# Reading a Helical Binder Against a Monooxygenase-Family Protein

## The target and its site

The target is an antibiotic biosynthesis monooxygenase, or possibly one domain of it, from a family named for enzymes that help make antibiotics. The binder is a small helical protein of 87 residues.

Target sequence: MFDYLAYNELRGMVVVRIWEGRVPKEKADEYGKFLIERAVPDYKSVPGNLGVYILKREEGNAVKFMIITLWQDIDSIKVFAGEDYEKTKYYPEDEDFLLEFPEKVRHYELLYRE

Starting binder sequence: NRPLTPEEIKALHRSLYSRIRERLLAFYARNRLTNQMQQSLDYAVWRLVKARVASGRPIDYEALFREADRLVKREARRLLREAAARQ

This is the structural model for those sequences.
């Protein structure tokens, strides 16, 4: 049977990183395509990335996108986002799409998945 | 004859940037640049192309690419030196 300390280390703590951004309605289809073609390869290129989900929802005259990424640990996130991993990583193209530029991205412990 | 609209300027800027970046990807890979270094270089190229498009002068694509290539190589060297100094 696992030692308690070894058991906790093996289970690790998967981290969920969630970014939200809003674009004008007329740019939403182009932005979604941009995220899939430009951002997804960057996420998947990091060995500790465990998954990528990109969601959208209409909100008035805008569309809100949510990017949910799953990571083995914080160090993996740092490969993607840098040492200050809570700071948002933007692409130059975001300048033509995004209505706001929040400085921080939220991170969560994953407590359950199937 | 007619000046470009703001939307046409943005589209030209993005199109030129994307073509140039695609040609630089082999350099990024060969030199094992981190994602943060690549992001810095991407922004430098983005700004270079934006300034060139904003000048209103005719675009010589190959000359613009050569300028971007020189910029990227210089800035990559600087970033790699800075990273080594932090070790």
């Amino acid at each position: 049977m696992f030692d308690y300390l070894a058991y906790n280390e093996l289970r690790g703590m998967v981290v969920v990183r969630i970014w939200e951004g809003r674009v004008p309605k007329e740019k939403a289809d182009e932005y979604g395509k941009f995220l899939i073609e430009r951002a997804v390869p960057d996420y998947k290129s990091v060995p500790g990335n465990l998954g990528v989900y990109i969601l959208k929802r209409e909100e008035g005259n805008a569309v809100k996108f949510m990017i949910i990424t799953l990571w083995q640990d914080i160090d993996s996130i740092k490969v993607f986002a840098g040492e200050d991993y809570e700071k948002t990583k933007y692409y130059p193209e975001d300048e033509d799409f995004l209505l706001e530029f929040p400085e921080k991205v939220r991170h969560y412990e994953l407590l359950y998945r199937e | 004859n007619r000046p470009l609209t703001p939307e046409e300027i943005k589209a030209l800027h993005r199109s030129l940037y994307s073509r140039i970046r695609e040609r630089l990807l082999a350099f990024y890979a060969r030199n094992r640049l981190t994602n943060q270094m690549q992001q810095s270089l991407d922004y430098a190229v983005w700004r270079l192309v934006k300034a060139r498009v904003a000048s209103g002068r005719p675009i010589d694509y190959e000359a613009l690419f050569r300028e971007a290539d020189r910029l990227v190589k210089r800035e990559a060297r600087r970033l790699l030196r800075e990273a080594a100094a932090r070790q």

The site on the target mixes several kinds of surface. Acidic residues E30, E93, E95 and D96 lie near one another in the interface, while K27, R38 and K89 bring positive charge. V46, V79 and F80 offer a greasy area, and Y90, Y91 and P92 form a flat, largely aromatic stretch. Two binder helices cover this site. Helix 1 contributes K10, R14, Y17 and R21; helix 2 contributes Q36, Q39, D42, Y43, W46 and K50.

Every structure and every ranking here comes from a prediction model's view of the interface; nothing has been tested at the bench. Each round changes the current best design, called the parent, and an edit is kept only if the result ranks higher.

## Helix 2 beside G82 and Y90

Round 1. What does the edit Q to E at position 36, on the binder's helix 2, do to the ranking?

Result: The edit ranks higher and joins the parent. Binder Q36 hydrogen-bonds to the backbone of target V79 and F80 and rests against A81 and G82. E36 gives up nearly all of this, keeping only a faint touch on G82. The contacts don't explain the gain, since the new residue does visibly less than the old one.

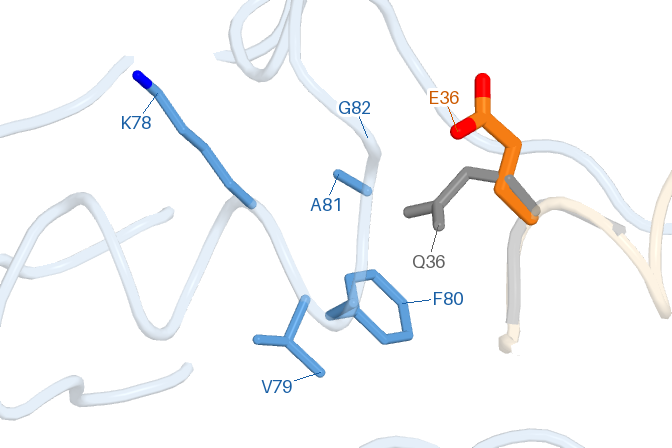
Q to E at position 36, with the old side chain gray, the new one orange and target residues K78, V79, F80, A81 and G82 blue. In every panel, a dashed line is a polar contact in that particular model; the text counts only contacts that most of the models share.

Round 2. Position 43 is also on helix 2. How does the edit Y to F, which removes only a hydroxyl, fare?

Result: It comes out ahead in the prediction, and F43 is carried forward. Binder Y43 hydrogen-bonds to the backbone of target Y90 and Y91 while its ring lies against Y90, Y91 and P92. F43 loses the hydrogen bonds but touches the same three residues. A likely reason is that this greasy, aromatic surface rewards the ring more than the hydroxyl.

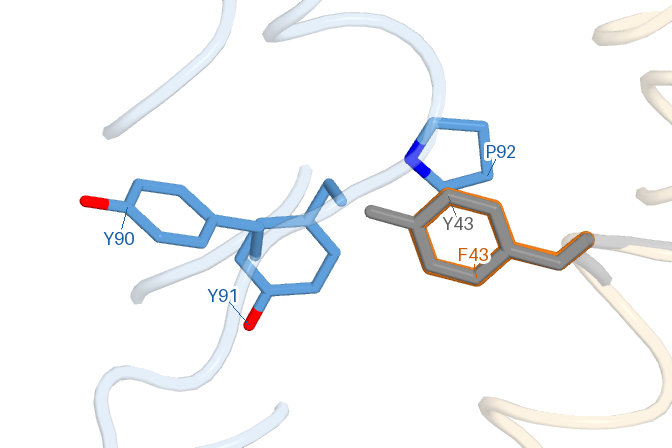
Y to F at position 43, shown with target residues Y90, Y91 and P92.

## Helix 1 near K27 and R38

Round 3. On helix 1, the edit R to F at position 21 trades a positive charge for an aromatic ring. Does the parent improve?

Result: No; the edit is predicted to be strongly damaging, and R21 stays. Binder R21 sits near target R38, two positive charges side by side, which looks like a weakness on paper. Yet with F21 the model no longer settles on a reliable binding arrangement, so there are no new contacts to read, and the old ones don't explain the fall.

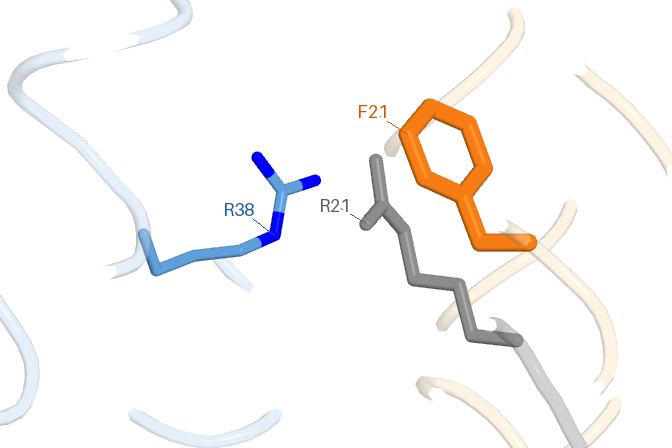
R to F at position 21, with the variant laid onto the earlier design's pose near target residue R38.

Round 4. Two edits on helix 1 come together: K to Y at position 10 and R to E at position 21. What becomes of the pair?

Result: The pair ranks far lower, and the parent is unchanged. Binder K10 and R21 lie near target K27 and R38 respectively, like charge facing like. Placing an acid near R38 might seem an obvious repair, but the model again finds no dependable arrangement. The round can't say which edit does the harm.

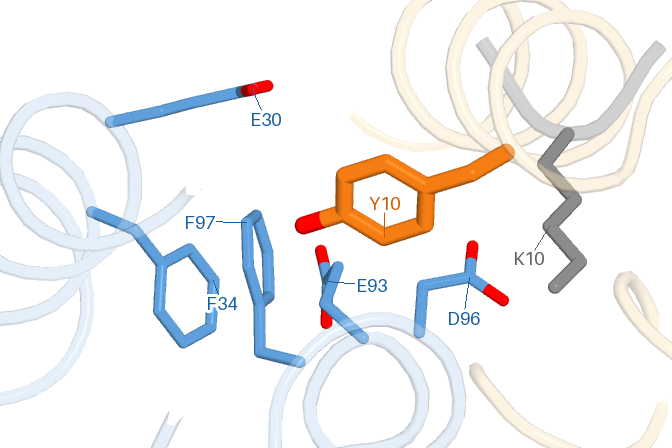
K to Y at position 10, with the variant laid onto the earlier design's pose near target residues E30, F34, E93, D96 and F97.

## Helix 2 between F80 and R38

Round 5. What follows from the edit N to F at position 35, near the start of the helix 2 contacts?

Result: The variant is predicted to bind more tightly, and F35 enters the parent. Binder N35 touches only target F80. F35 reaches D42, V46, V79 and F80, all on the target. The probable reason is that a large greasy side chain suits V46, V79 and F80 better than a small polar one.

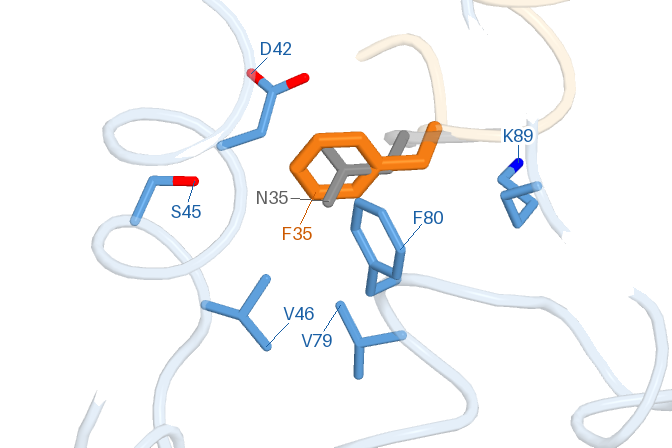
N to F at position 35, shown with target residues D42, S45, V46, V79, F80 and K89.

Round 6. The edit D to E at position 42 of the binder keeps the negative charge and lengthens the side chain. Is that a safe swap?

Result: Far from it: the variant ranks far lower, and D42 remains. Binder D42 forms a salt bridge with target R38 and also leans on P92. With E42, the model gives no trustworthy placement. Since the charge is preserved, the added length may be what this spot cannot accept.

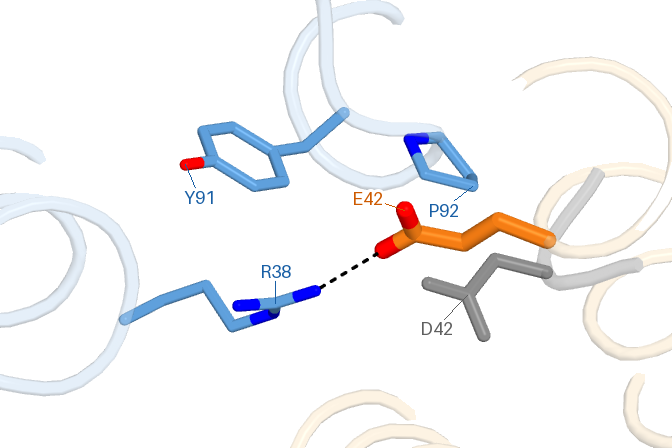
D to E at position 42, shown with target residues R38, Y91 and P92.

## Helix 1 beside K27 and D96

Round 7. The edit K to A at position 10 trims a long charged side chain to a stub. Does the ranking move?

Result: Hardly at all; the edit is predicted to be tolerated, but without a gain it isn't kept. Binder K10 lies near target K27, where the charges match, and also rests against D96. A10 keeps only a slight touch on D96. One reading is that the lysine's nearness to an acid and to another lysine roughly cancels out.

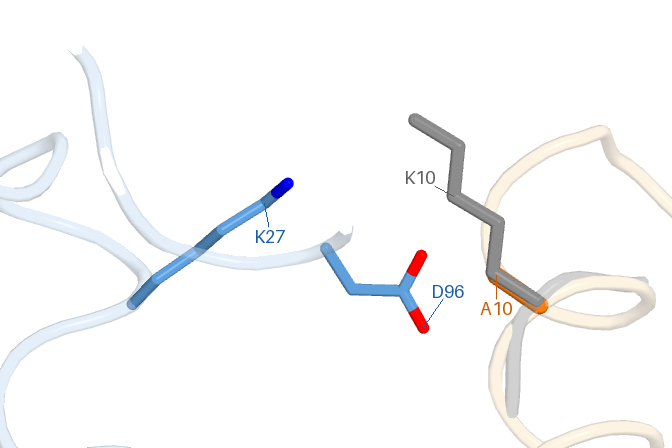
K to A at position 10, shown with target residues K27 and D96.

## Helix 2 from F80 to K89 and P92

Round 8. Two edits arrive together: F to M at position 35 and Q to N at position 39, both on helix 2. How does the pair rank?

Result: The pair ranks higher, and both edits join the parent. M35 still touches target D42, V79 and F80, though it gives up V46. Binder Q39 hydrogen-bonds to K89 and to the backbone of Y90; N39 keeps the backbone bond and now rests against K89 instead of bonding to it. Binder E36 also gains contact with G82. The credit can't be divided between the two edits.

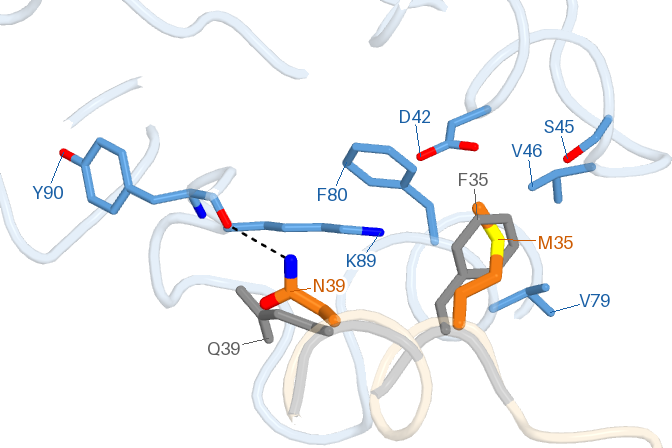
F to M at position 35 and Q to N at position 39, shown with target residues D42, S45, V46, V79, F80, K89 and Y90.

Round 9. What if binder position 42 reverses its charge, with the edit D to R?

Result: The edit is predicted to be badly damaging, and the parent stands. Binder D42 is the salt-bridge partner of target R38, and R42 would put a positive charge there instead. The model finds no arrangement it trusts. Repulsion between the two arginines is a reasonable inference.

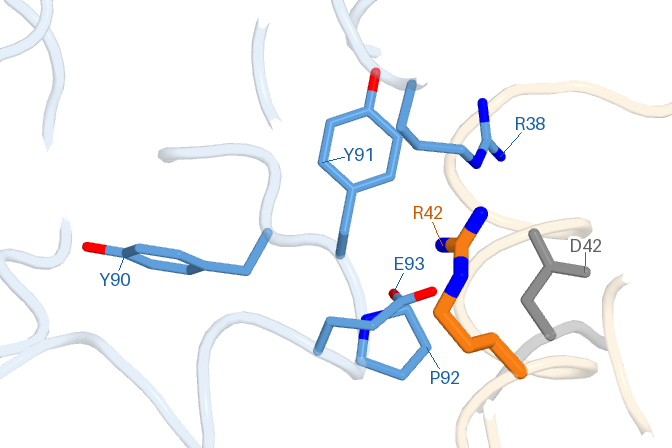
D to R at position 42, with the variant laid onto the earlier design's pose near target residues R38, Y90, Y91, P92 and E93.

Round 10. Position 39 now holds N. Does the greasy edit N to L do better?

Result: It comes out behind in the prediction, so N39 stays. L39 keeps contact with target K89 and adds Y91, but the hydrogen bond to the backbone of Y90 is gone. Elsewhere, binder R21 gains contact with R38, while E36 loses G82 and D42 loses P92. The missing polar group at position 39 is the likeliest cause.

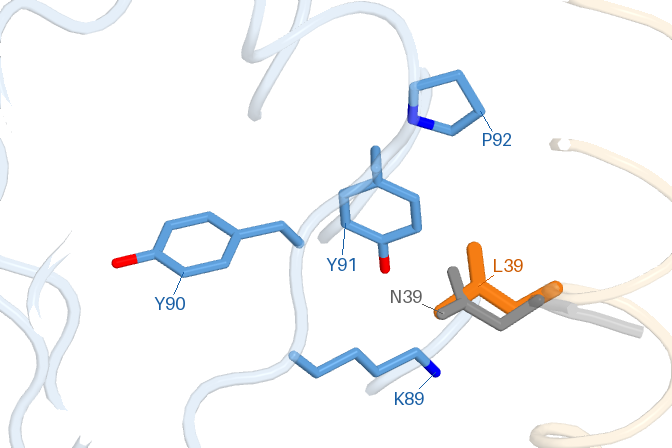
N to L at position 39, shown with target residues K89, Y90, Y91 and P92.

## The acidic patch

Round 11. On helix 1, how does the edit R to N at position 14 compare with the parent?

Result: The variant is predicted to bind more weakly, and R14 remains. Binder R14 forms salt bridges with target E30 and D96 and touches E93, D96 and F97. N14 retains just a hydrogen bond to D96, and binder E7 also loses its salt bridge with K27. A short neutral side chain probably cannot replace a long positive one among these acids.

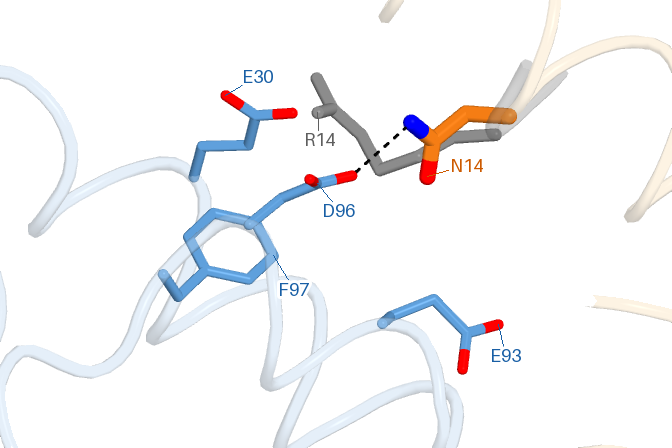
R to N at position 14, shown with target residues E30, E93, D96 and F97.

Round 12. Position 50, on helix 2, also carries a positive charge. What does the edit K to Q cost?

Result: Almost nothing; the ranking is about the same, and K50 is retained. Binder K50 makes a salt bridge with target E95, whereas Q50 only grazes it. This charge pair seems to count for little in the prediction, unlike the larger set of contacts around R14.

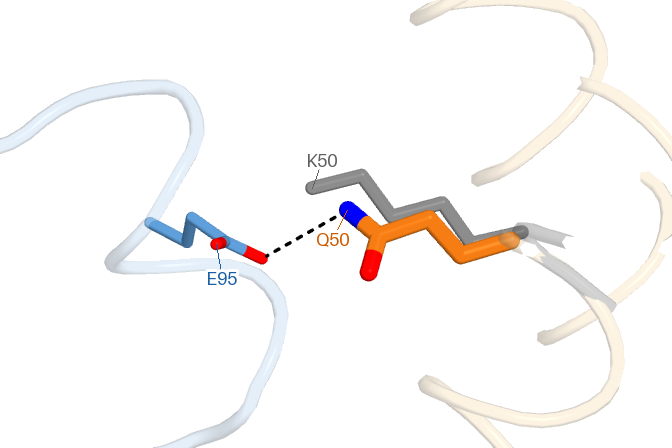
K to Q at position 50, shown with target residue E95.

## Across the interface, from F80 to D96

Round 13. What happens when position 35 becomes small and polar through the edit M to S?

Result: The variant ranks far lower, and M35 stays. S35 touches target F80 and hydrogen-bonds to K89, but contact with D42 and V79 disappears. On helix 1, binder E7 loses its salt bridge with K27 and R14 loses F97. The new hydrogen bond evidently doesn't make up for the lost greasy bulk.

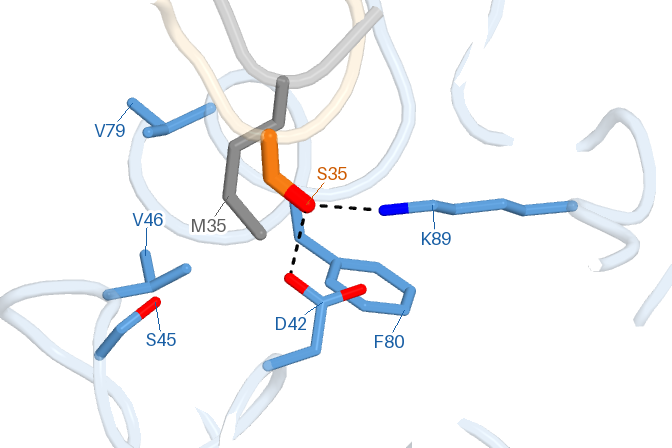
M to S at position 35, shown with target residues D42, S45, V46, V79, F80 and K89.

Round 14. Can position 43 take a charge, in the edit F to E?

Result: The edit is predicted to be severely damaging, and F43 is kept. Binder F43 lies against target Y90, Y91 and P92; E43 scarcely meets P92 alone. Nearby, N39 swaps its backbone bond at Y90 and its contact with K89 for a hydrogen bond to K89, and E36 loses G82. A charged side chain is likely a poor match for this aromatic surface.

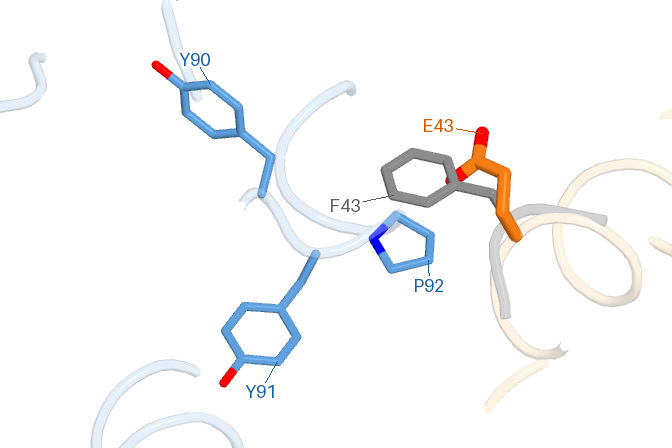
F to E at position 43, shown with target residues Y90, Y91 and P92.

Round 15. Binder position 42 is tried with a neutral, greasy side chain, through the edit D to L. Does that work?

Result: It ranks far lower, and D42 holds its place. L42 cannot form the salt bridge that binder D42 makes with target R38, and the model again offers no reliable arrangement. Loss of the negative charge is the simplest explanation.

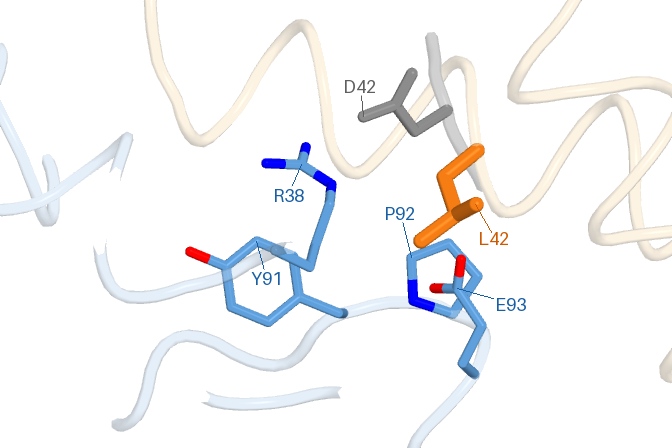
D to L at position 42, with the variant laid onto the earlier design's pose near target residues R38, Y91, P92 and E93.

Round 16. How does a very large aromatic side chain, the edit N to W, fare at position 39?

Result: The edit falls behind the parent, which keeps N39. W39 touches more of the target, reaching F80, K89, Y90 and Y91, but loses the hydrogen bond to the backbone of Y90. Binder R21 gains R38, while E36 loses G82, D42 loses P92 and F43 loses Y90. The bulk may gain its own contacts at its neighbors' expense.

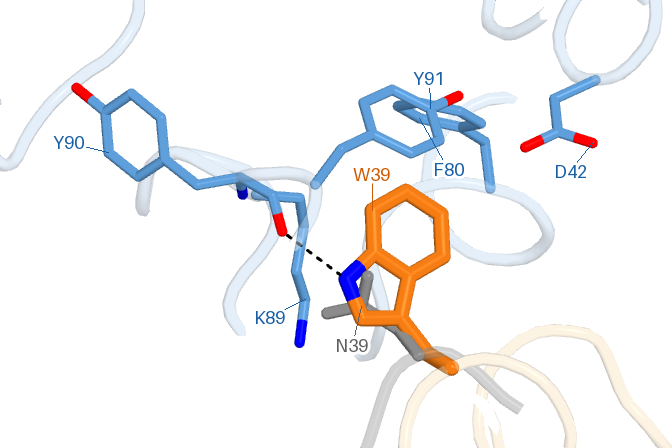
N to W at position 39, shown with target residues D42, F80, K89, Y90 and Y91.

Round 17. The edits R to H at position 14 and N to Y at position 39 are made together. Where does the pair land?

Result: Far behind the parent, which is unchanged. H14 still touches target E93 and D96 and hydrogen-bonds to D96, but both salt bridges of R14 are gone. Y39 keeps the backbone bond to Y90 and adds contact with its side. Binder E7 loses K27, E36 loses G82 and D42 loses P92. The damage can't be assigned to one edit, though the lost salt bridges are a plausible part of it.

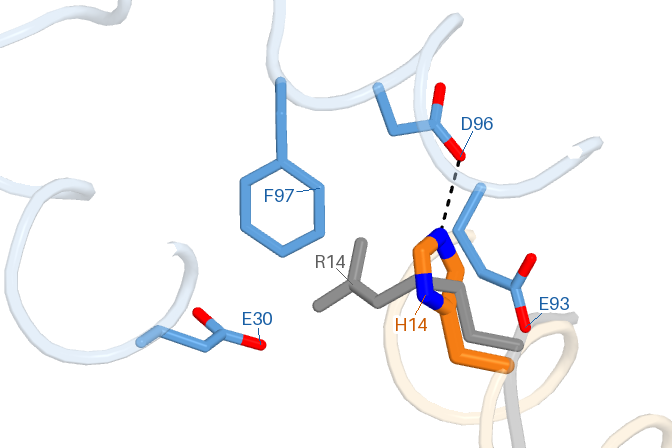
R to H at position 14, shown with target residues E30, E93, D96 and F97.

## The design that remains

The overall best is the parent set in round 8. It differs from the start by N to M at position 35, Q to E at 36, Q to N at 39 and Y to F at 43, and it ranks far higher than the start.

Final binder sequence: NRPLTPEEIKALHRSLYSRIRERLLAFYARNRLTMEMQNSLDFAVWRLVKARVASGRPIDYEALFREADRLVKREARRLLREAAARQ

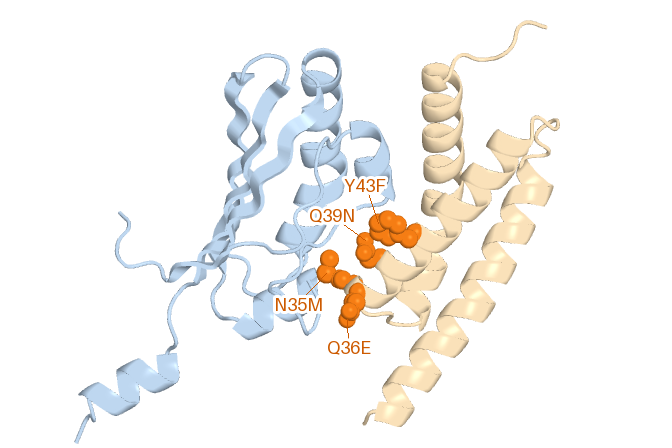
The whole final complex, with the target pale blue, the binder pale orange and the side chains that differ from the start as orange spheres.

## What this target wants from a binder

The predictions favor a binder that matches each part of the site in kind. Facing target V79 and F80, position 35 wants a sizeable greasy side chain: F improves on N, M ranks well alongside N39, and S fails badly. Against Y90, Y91 and P92, position 43 wants an aromatic ring without a hydroxyl, and a charge there is best avoided.

Position 42 is the strictest. Opposite target R38 it favors aspartate itself, since a longer acid, a positive charge and a greasy side chain all rank far lower. Position 14 favors arginine among E30, E93 and D96; asparagine is worse, and histidine fails in company with another edit.

Position 39 favors a compact polar side chain that bonds to the backbone of Y90. Leucine and tryptophan both lose that bond and rank lower, while tyrosine keeps it but was tried only beside the histidine edit. At position 36, glutamate is favored over glutamine for reasons the contacts don't show.

Some charges matter less than they appear to. K10 can become alanine and K50 glutamine with little predicted change. R21 is a caution in the other direction: it looks awkward beside R38, yet phenylalanine there is heavily penalized, and glutamate fails when paired with the tyrosine edit at position 10. Y17 and W46 also touch the target but are never varied, so their importance remains open.